The target is a DNA integration/recombination/inversion protein from Rhodobacterales.

Target sequence: MTQYTPENRLAKTADLLFSLHRSIERLRQEAEQMLERLACDEDEGGSTPRIAKLESLIRDSQKVEKTLVEQSEQHQAAAGLDLDAARDEIEGRLARLRASFDAEDVSGSAQ

Starting binder sequence: SSSSSSSSIEIFLFIAFLIAYLIALREIAERIKRFQKRKEKSSEEAEEILKEIKKLWKELKKKQKKIFQ

Predicted complex (target, then binder):
């Protein structure tokens, strides 16, 4: 009895996805902690270390996203589902939040 | 004992959920970075963004569980 069944392949993929899910939750907790410190106005230290942490968080999220996209391509033909439609719905919700928050103050800063 | 949908469909939907969550997190980080660079502080804006992301997270988890039943 070898591991040629779809269920064995699914278990290995599920383990990877759960590991990525934990990484995403860690990134969320870091973002929430930074937002909470901003909201409380207790950490008035320099912004440069906080910006470096945010850039690291963005970079880590891009690495996790690349892995997720690779996994989605492996399963796309078998699933027959429209990943683009799911992304569009969620990006639409984010666009409304962005517009209500920062639509007019977008400057192309040359920093 | 599979149901009407294949396991590949469930994996695909889980991946889509995780990607959507990452996009939301990246938007939060970019907005916080923009606030820090402008030297403007608005705790009210930061709290509103946090509330919206938590609501989005709860809705996505509910939809994911219904899809994977």
């Amino acid at each position: 009895m070898t591991q040629y069944t779809p269920e064995n392949r699914l278990a290995k993929t599920a383990d990877l996805l759960f590991s990525l899910h934990r990484s995403i939750e860690r990134l969320r907790q870091e973002a929430e902690q930074m937002l909470e410190r901003l909201a409380c106005d207790e950490d008035e230290g320099g912004s440069t270390p906080r910006i470096a942490k945010l850039e690291s968080l963005i970079r880590d999220s891009q690495k996790v996203e690349k892995t997720l996209v690779e996994q989605s391509e492996q399963h796309q033909a078998a699933a027959g589902l429209d990943l683009d439609a799911a992304r569009d719905e969620i990006e639409g919700r984010l666009a409304r939040l962005r517009a209500s928050f920062d639509a007019e103050d977008v400057s192309g800063s040359a920093q | 004992s599979s149901s009407s949908s294949s396991s590949s469909i469930e994996i695909f939907l889980f991946i889509a959920f995780l990607i959507a969550y990452l996009i939301a997190l990246r938007e939060i980080a970019e907005r916080i970075k923009r606030f820090q660079k402008r030297k403007e502080k608005s705790s009210e804006e930061a709290e509103e963004i946090l509330k919206e992301i938590k609501k989005l997270w709860k809705e996505l988890k509910k939809k994911q569980k219904k899809i994977f039943q």

All structures and binding outcomes described here are computational predictions, and none was measured.

## Trial 1: positions 33 and 64

K33→L + Q64→R was predicted to be beneficial and became the current lead. The starting binder could not be placed reliably on the target. Now L33, in the binder's first helix, lay against target I51, L54 and E55, while R64, in the second, hydrogen-bonded to target H21. Leucine plausibly suited that largely nonpolar patch better than a charged lysine, though either mutation could have driven the gain.

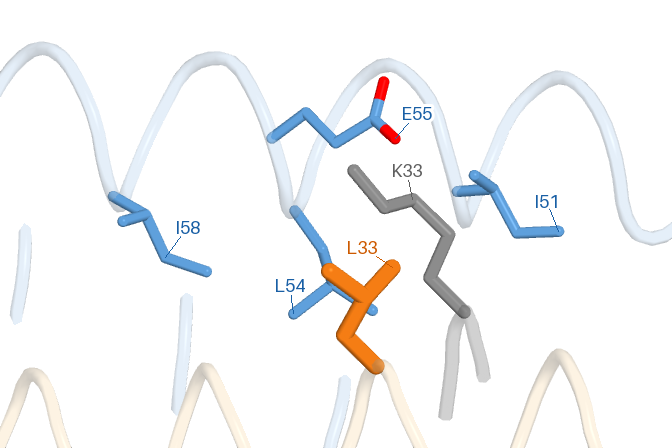
K33→L near target I51, L54, E55 and I58, with the old side chain gray, the new one orange and target residues blue. In every panel, a dashed line is a polar contact in that particular model; the text follows the consensus of the predictions, so the two can differ.

## Trial 2: positions 8 and 53

With S8→E + I53→L, predicted affinity decreased. S8 had only grazed target A79 and L81, whereas E8 formed a salt bridge with target R9 and a hydrogen bond to H75. Position 53, previously without a stable partner, reached target L97 as the binder shifted. These added contacts do not explain the decline.

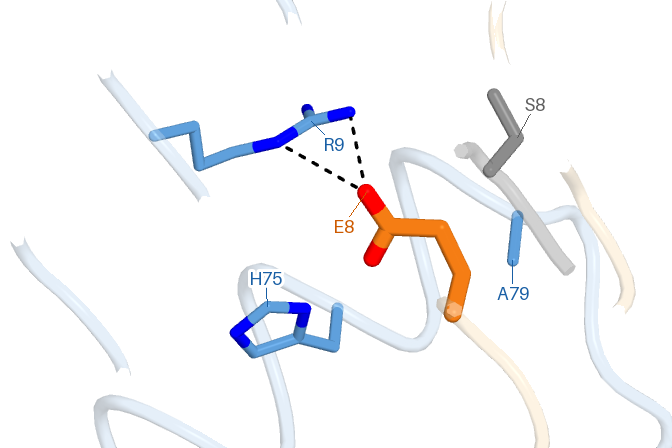
S8→E beside target R9, H75 and A79.

## Trial 3: positions 18 and 32

L18→S + I32→A was predicted to be strongly deleterious, leaving no reliable binding arrangement. Binder L18 had rested on target L17 and L68, and I32 on target L54. Shortening both side chains probably removed hydrophobic support at separate points along the first helix.

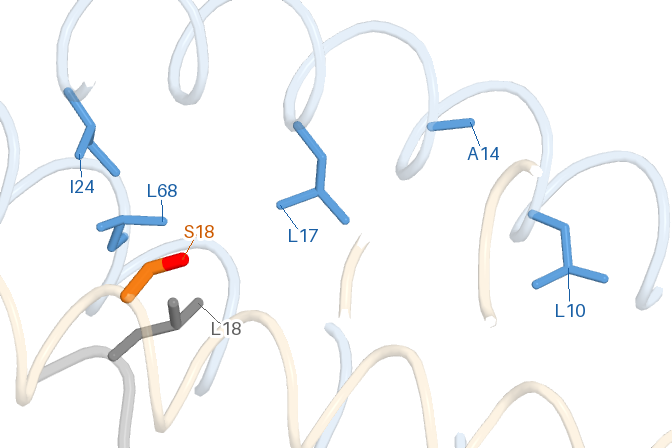
L18→S amid target L10, A14, L17, I24 and L68.

## Trial 4: positions 30 and 59

Predicted affinity fell sharply with E30→D + E59→L, and the binder's placement became uncertain. Binder E30 had touched target I58, while E59 had no persistent partner. Aspartate is shorter than glutamate and less favorable in a helix, which may have mattered, but the contacts hardly account for so large a loss.

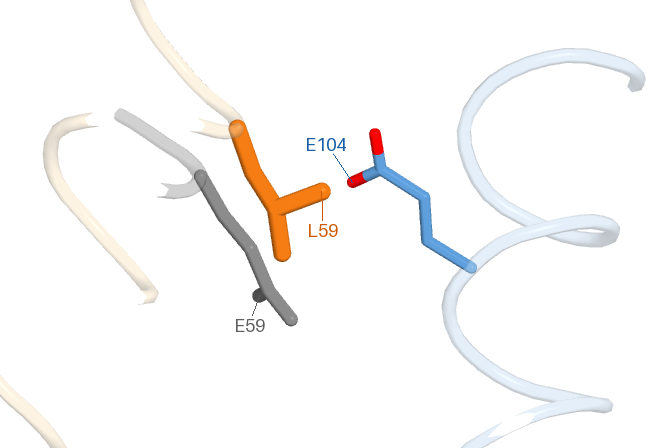
E59→L near target E104, with the variant overlaid on the earlier pose.

## Trial 5: positions 29 and 60

A29→L + L60→Y increased predicted affinity, and both mutations were carried forward. Alanine had reached only target I58, while the longer leucine also met L57. Binder position 60, previously disengaged, now lay against target H21 and hydrogen-bonded to it. Fuller nonpolar packing and the new polar contact may both have helped. Binder F12 also gained contact with target I90, and binder Q36 with target L38 and L54.

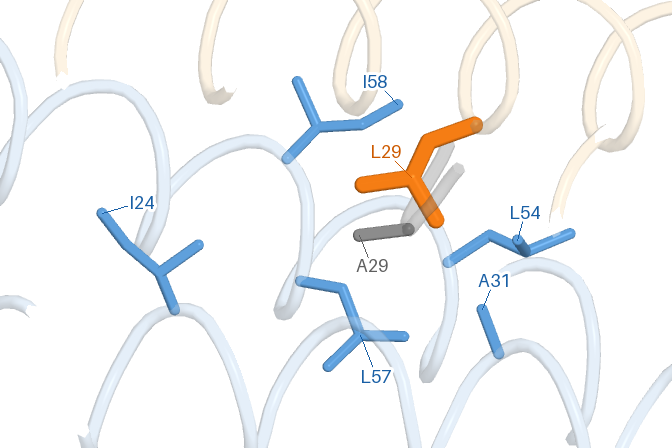
A29→L among target I24, A31, L54, L57 and I58.

## Trial 6: position 23

I23→K was predicted to be beneficial and joined the current lead. The isoleucine had merely brushed target R98, whereas the lysine lay against target E65. A positive side chain probably suited this acidic neighbor, although no salt bridge was modelled. The gain came despite binder F12 losing target I90.

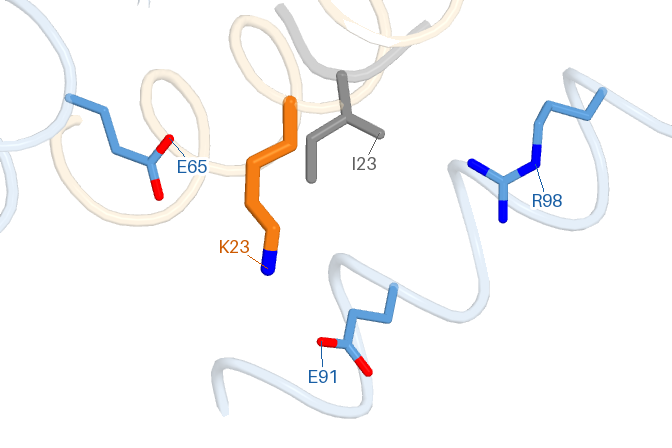
I23→K with target E65, E91 and R98.

## Trial 7: positions 11 and 36

I11→V + Q36→R lowered predicted affinity. Valine preserved the contact with target H75. Binder Q36 had touched target L38, R50 and L54 and hydrogen-bonded to R50, but arginine kept only L38 and brought its positive charge close to R50. Repulsion was a plausible cause, and binder S43 and A46 also lost contact with target A39.

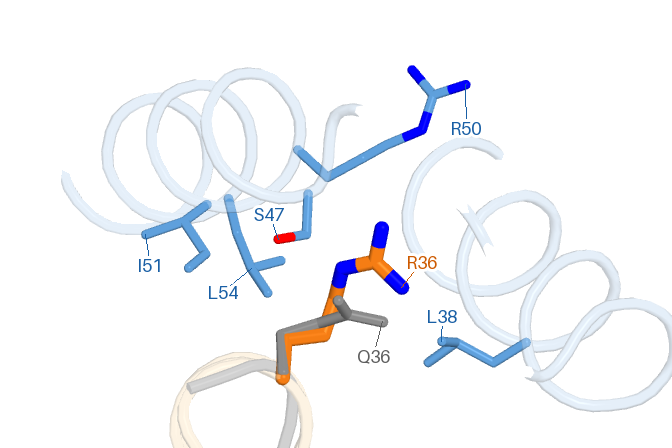
Q36→R near target L38, S47, R50, I51 and L54.

## Trial 8: position 22

L22→F was predicted to be deleterious. The leucine had nestled among target I24, S61, V64 and E65. Phenylalanine traded E65 for L68 and gained a backbone hydrogen bond to S61, but the binder moved, separating its I15 from target L17 and Q71 and its L25 from target R28. Although contacts formed elsewhere, the ring seemed too bulky to fit without disturbing the interface.

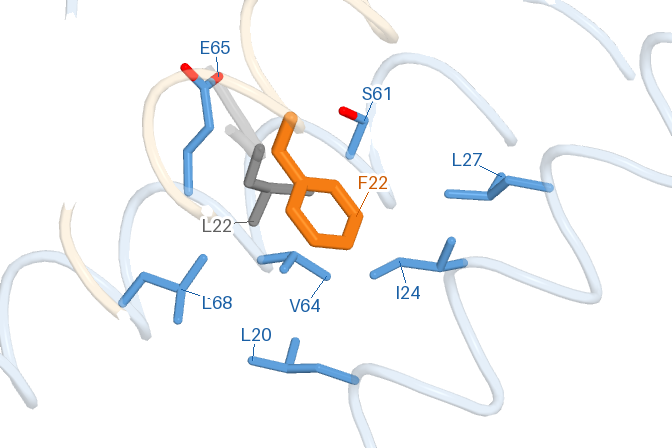
L22→F surrounded by target L20, I24, L27, S61, V64, E65 and L68.

## Trial 9: positions 13 and 32

L13→Y + I32→V was predicted to be neutral and was not retained. Binder L13 had scarcely reached target A86, while tyrosine contacted A86, E89 and I90 and hydrogen-bonded to E89. Valine kept the isoleucine's partners, target L35 and L54, suggesting that a somewhat smaller nonpolar residue could serve there. Small losses, including binder I15 parting from target Q71, may have offset the new contacts.

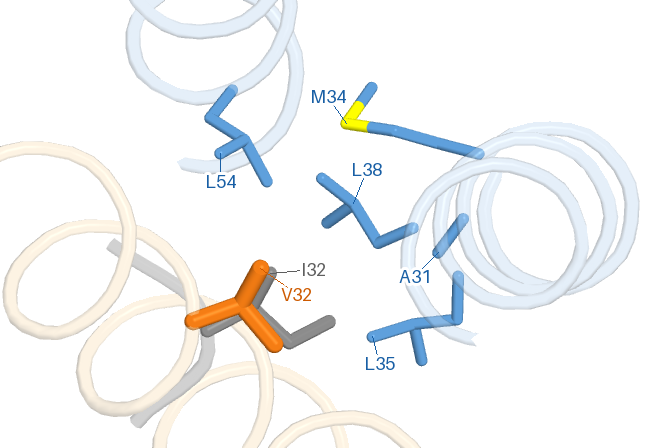
I32→V beside target A31, M34, L35, L38 and L54.

## Trial 10: positions 15 and 52

Predicted affinity decreased with I15→K + E52→K. Binder I15 had contacted target L17, L68, Q71 and S72. In a shifted pose, lysine lost L68 but hydrogen-bonded to the backbone of Q71, and the formerly unengaged position 52 bonded to the backbone of target F101. These bonds perhaps failed to repay the cost of placing a charge at a partly hydrophobic site.

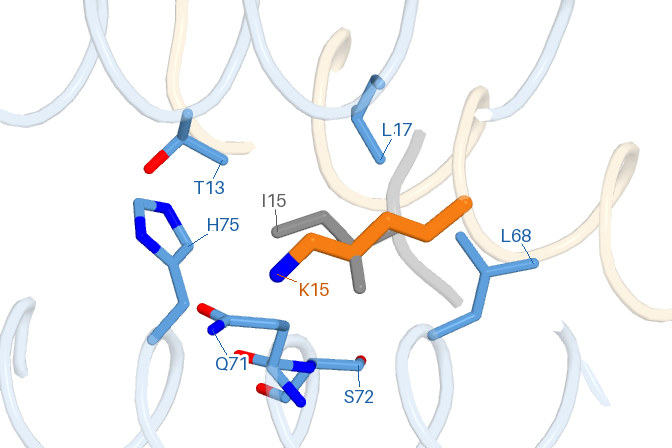
I15→K near target T13, L17, L68, Q71, S72 and H75.

## Trial 11: position 26

R26→Y was predicted to be deleterious. Both side chains lay against target I58 and Q62, but tyrosine exchanged the arginine's salt bridge with target E65 for a hydrogen bond to Q62. Binder E30 also lost target I58, and binder S43 lost target A39. Together with trial 6, this suggested a preference for positive charge around E65.

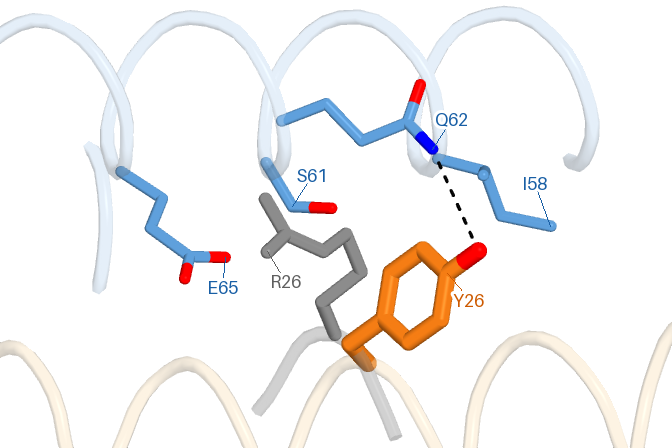
R26→Y alongside target I58, S61, Q62 and E65.

## Trial 12: positions 12 and 16

F12→Y + A16→Q raised predicted affinity and became the current lead. Binder F12 had touched target H75, Q76, L81 and L83. As the binder repositioned, tyrosine settled against only S72 and Q76, while Q16 made a hydrogen bond to target S72 that an alanine side chain could not. Polar groups may have suited this stretch of target helix, though the two contributions were not separated.

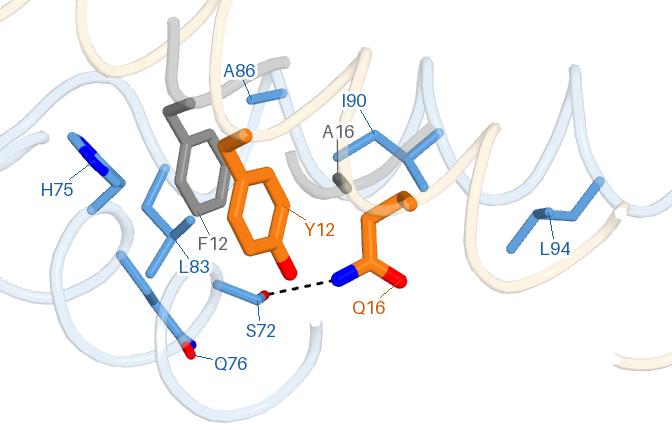
F12→Y + A16→Q with target S72, H75, Q76, L83, A86, I90 and L94.

## Trial 13: positions 22 and 43

L22→V + S43→P left predicted affinity about the same, so the current lead stood. Valine retained target I24, S61, V64 and E65, consistent with a site that tolerated a smaller aliphatic residue more readily than a ring. Proline, near the start of the binder's second helix, lost the serine's contact with target A39. The pose shifted, and binder Q36 lost its hydrogen bond to target R50 while binder S8 gained a backbone one to target H75.

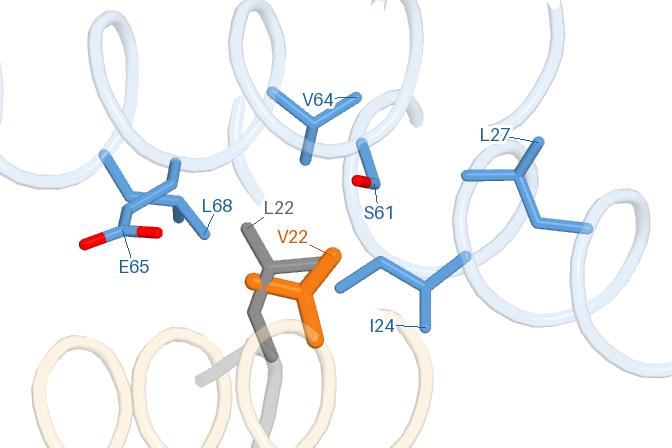
L22→V among target I24, L27, S61, V64, E65 and L68.

## Trial 14: positions 36 and 53

Q36→E + I53→L was predicted to be beneficial, and both mutations entered the current lead. Glutamate replaced the hydrogen bond to target R50 with a salt bridge and also bonded to target S47. Binder L53 kept the isoleucine's contacts with target R28 and A31 and added E32 and L35, although binder K54 lost its salt bridge with target E36.

Set beside the arginine of trial 7, the result suggested that binder position 36 favored a charge opposite to that of target R50. Neither trial isolated that position, however, and L53, which met a different surface in trial 2, may have contributed here.

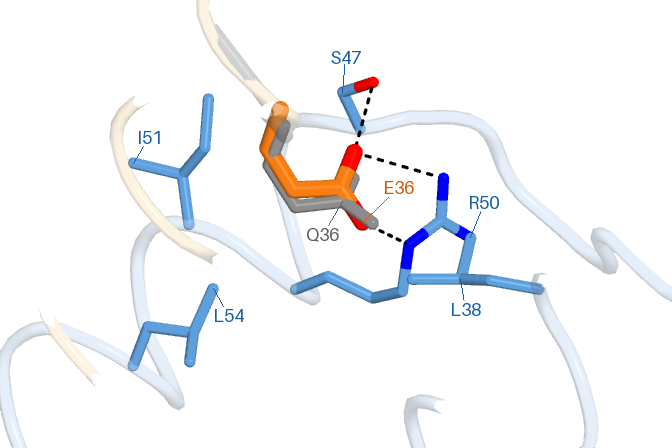
Q36→E near target L38, S47, R50, I51 and L54.

## Trial 15: position 6

S6→L was predicted to be neutral and was set aside. Neither side chain, near the binder's N-terminus, made lasting contact with the target, so the added hydrophobic surface apparently had nothing to bury itself against.

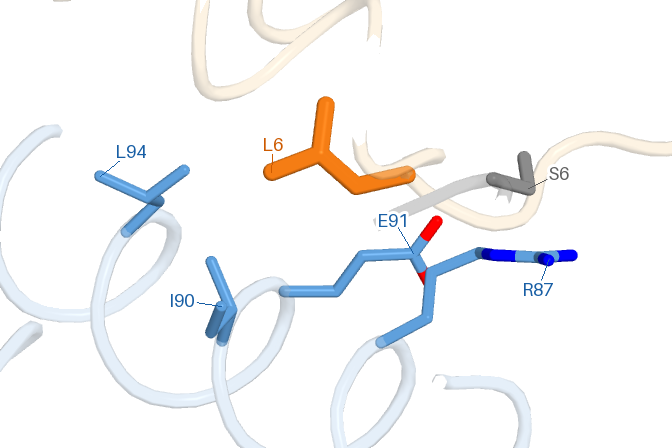
S6→L with target R87, I90, E91 and L94.

## Trial 16: positions 14 and 43

With F14→L + S43→P, predicted affinity decreased. Phenylalanine had rested on target L17, which leucine hardly reached, and proline again gave up target A39. The binder shifted, and its E36 and A46 both lost target L38. Since the proline had also appeared in a neutral pair, the smaller residue at position 14 was a plausible but unproven cause.

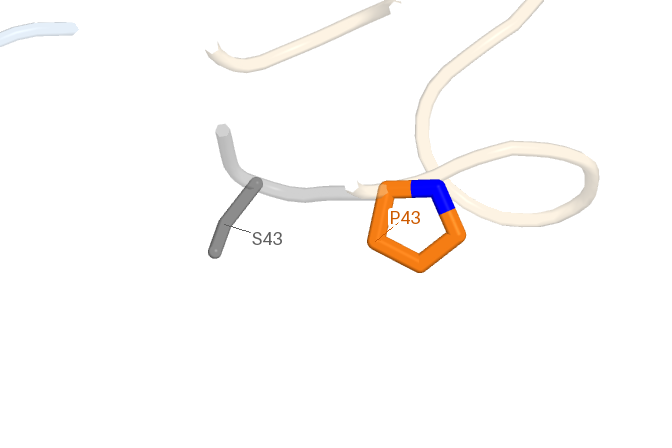
S43→P, with no target residue close enough to be drawn.

## What the predictions favor

The best design came from trial 14 and carried F12→Y + A16→Q + I23→K + A29→L + K33→L + Q36→E + I53→L + L60→Y + Q64→R. It had a confidently modelled interface and far higher predicted affinity than the starting binder.

Final binder sequence: SSSSSSSSIEIYLFIQFLIAYLKALREILERILRFEKRKEKSSEEAEEILKELKKLWKEYKKKRKKIFQ

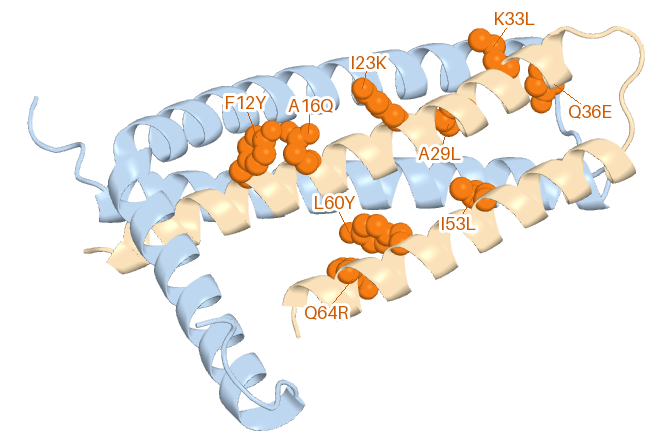
The final complex, with the target pale blue, the binder pale orange and side chains that differ from the start as orange spheres.

The predictions favor a nonpolar stripe along the binder's first helix. Binder I15 and L18 covered target L68, a modest aliphatic residue at 22 met target I24 and V64, and binder L29, I32 and L33 covered the patch formed by target L54, L57 and I58. The second helix added L53 against target A31 and L35.

Around that stripe, the predictions favor matched polar partners: positive residues at binder 23 and 26 near target E65, and glutamate at 36 opposite target R50. Binder Q16 and Y60 supplied hydrogen bonds to target S72 and H21, and R64 ended in a salt bridge with target E25. The evidence is most direct for positions 22, 23 and 26, which were each mutated alone.

The predictions disfavor an aromatic ring at 22 and loss of the salt bridge at 26. On the weaker evidence of paired mutations, they also argue against positive charge at 15 or 36, shrinking F14, truncating L18 and I32 together, and E30→D + E59→L.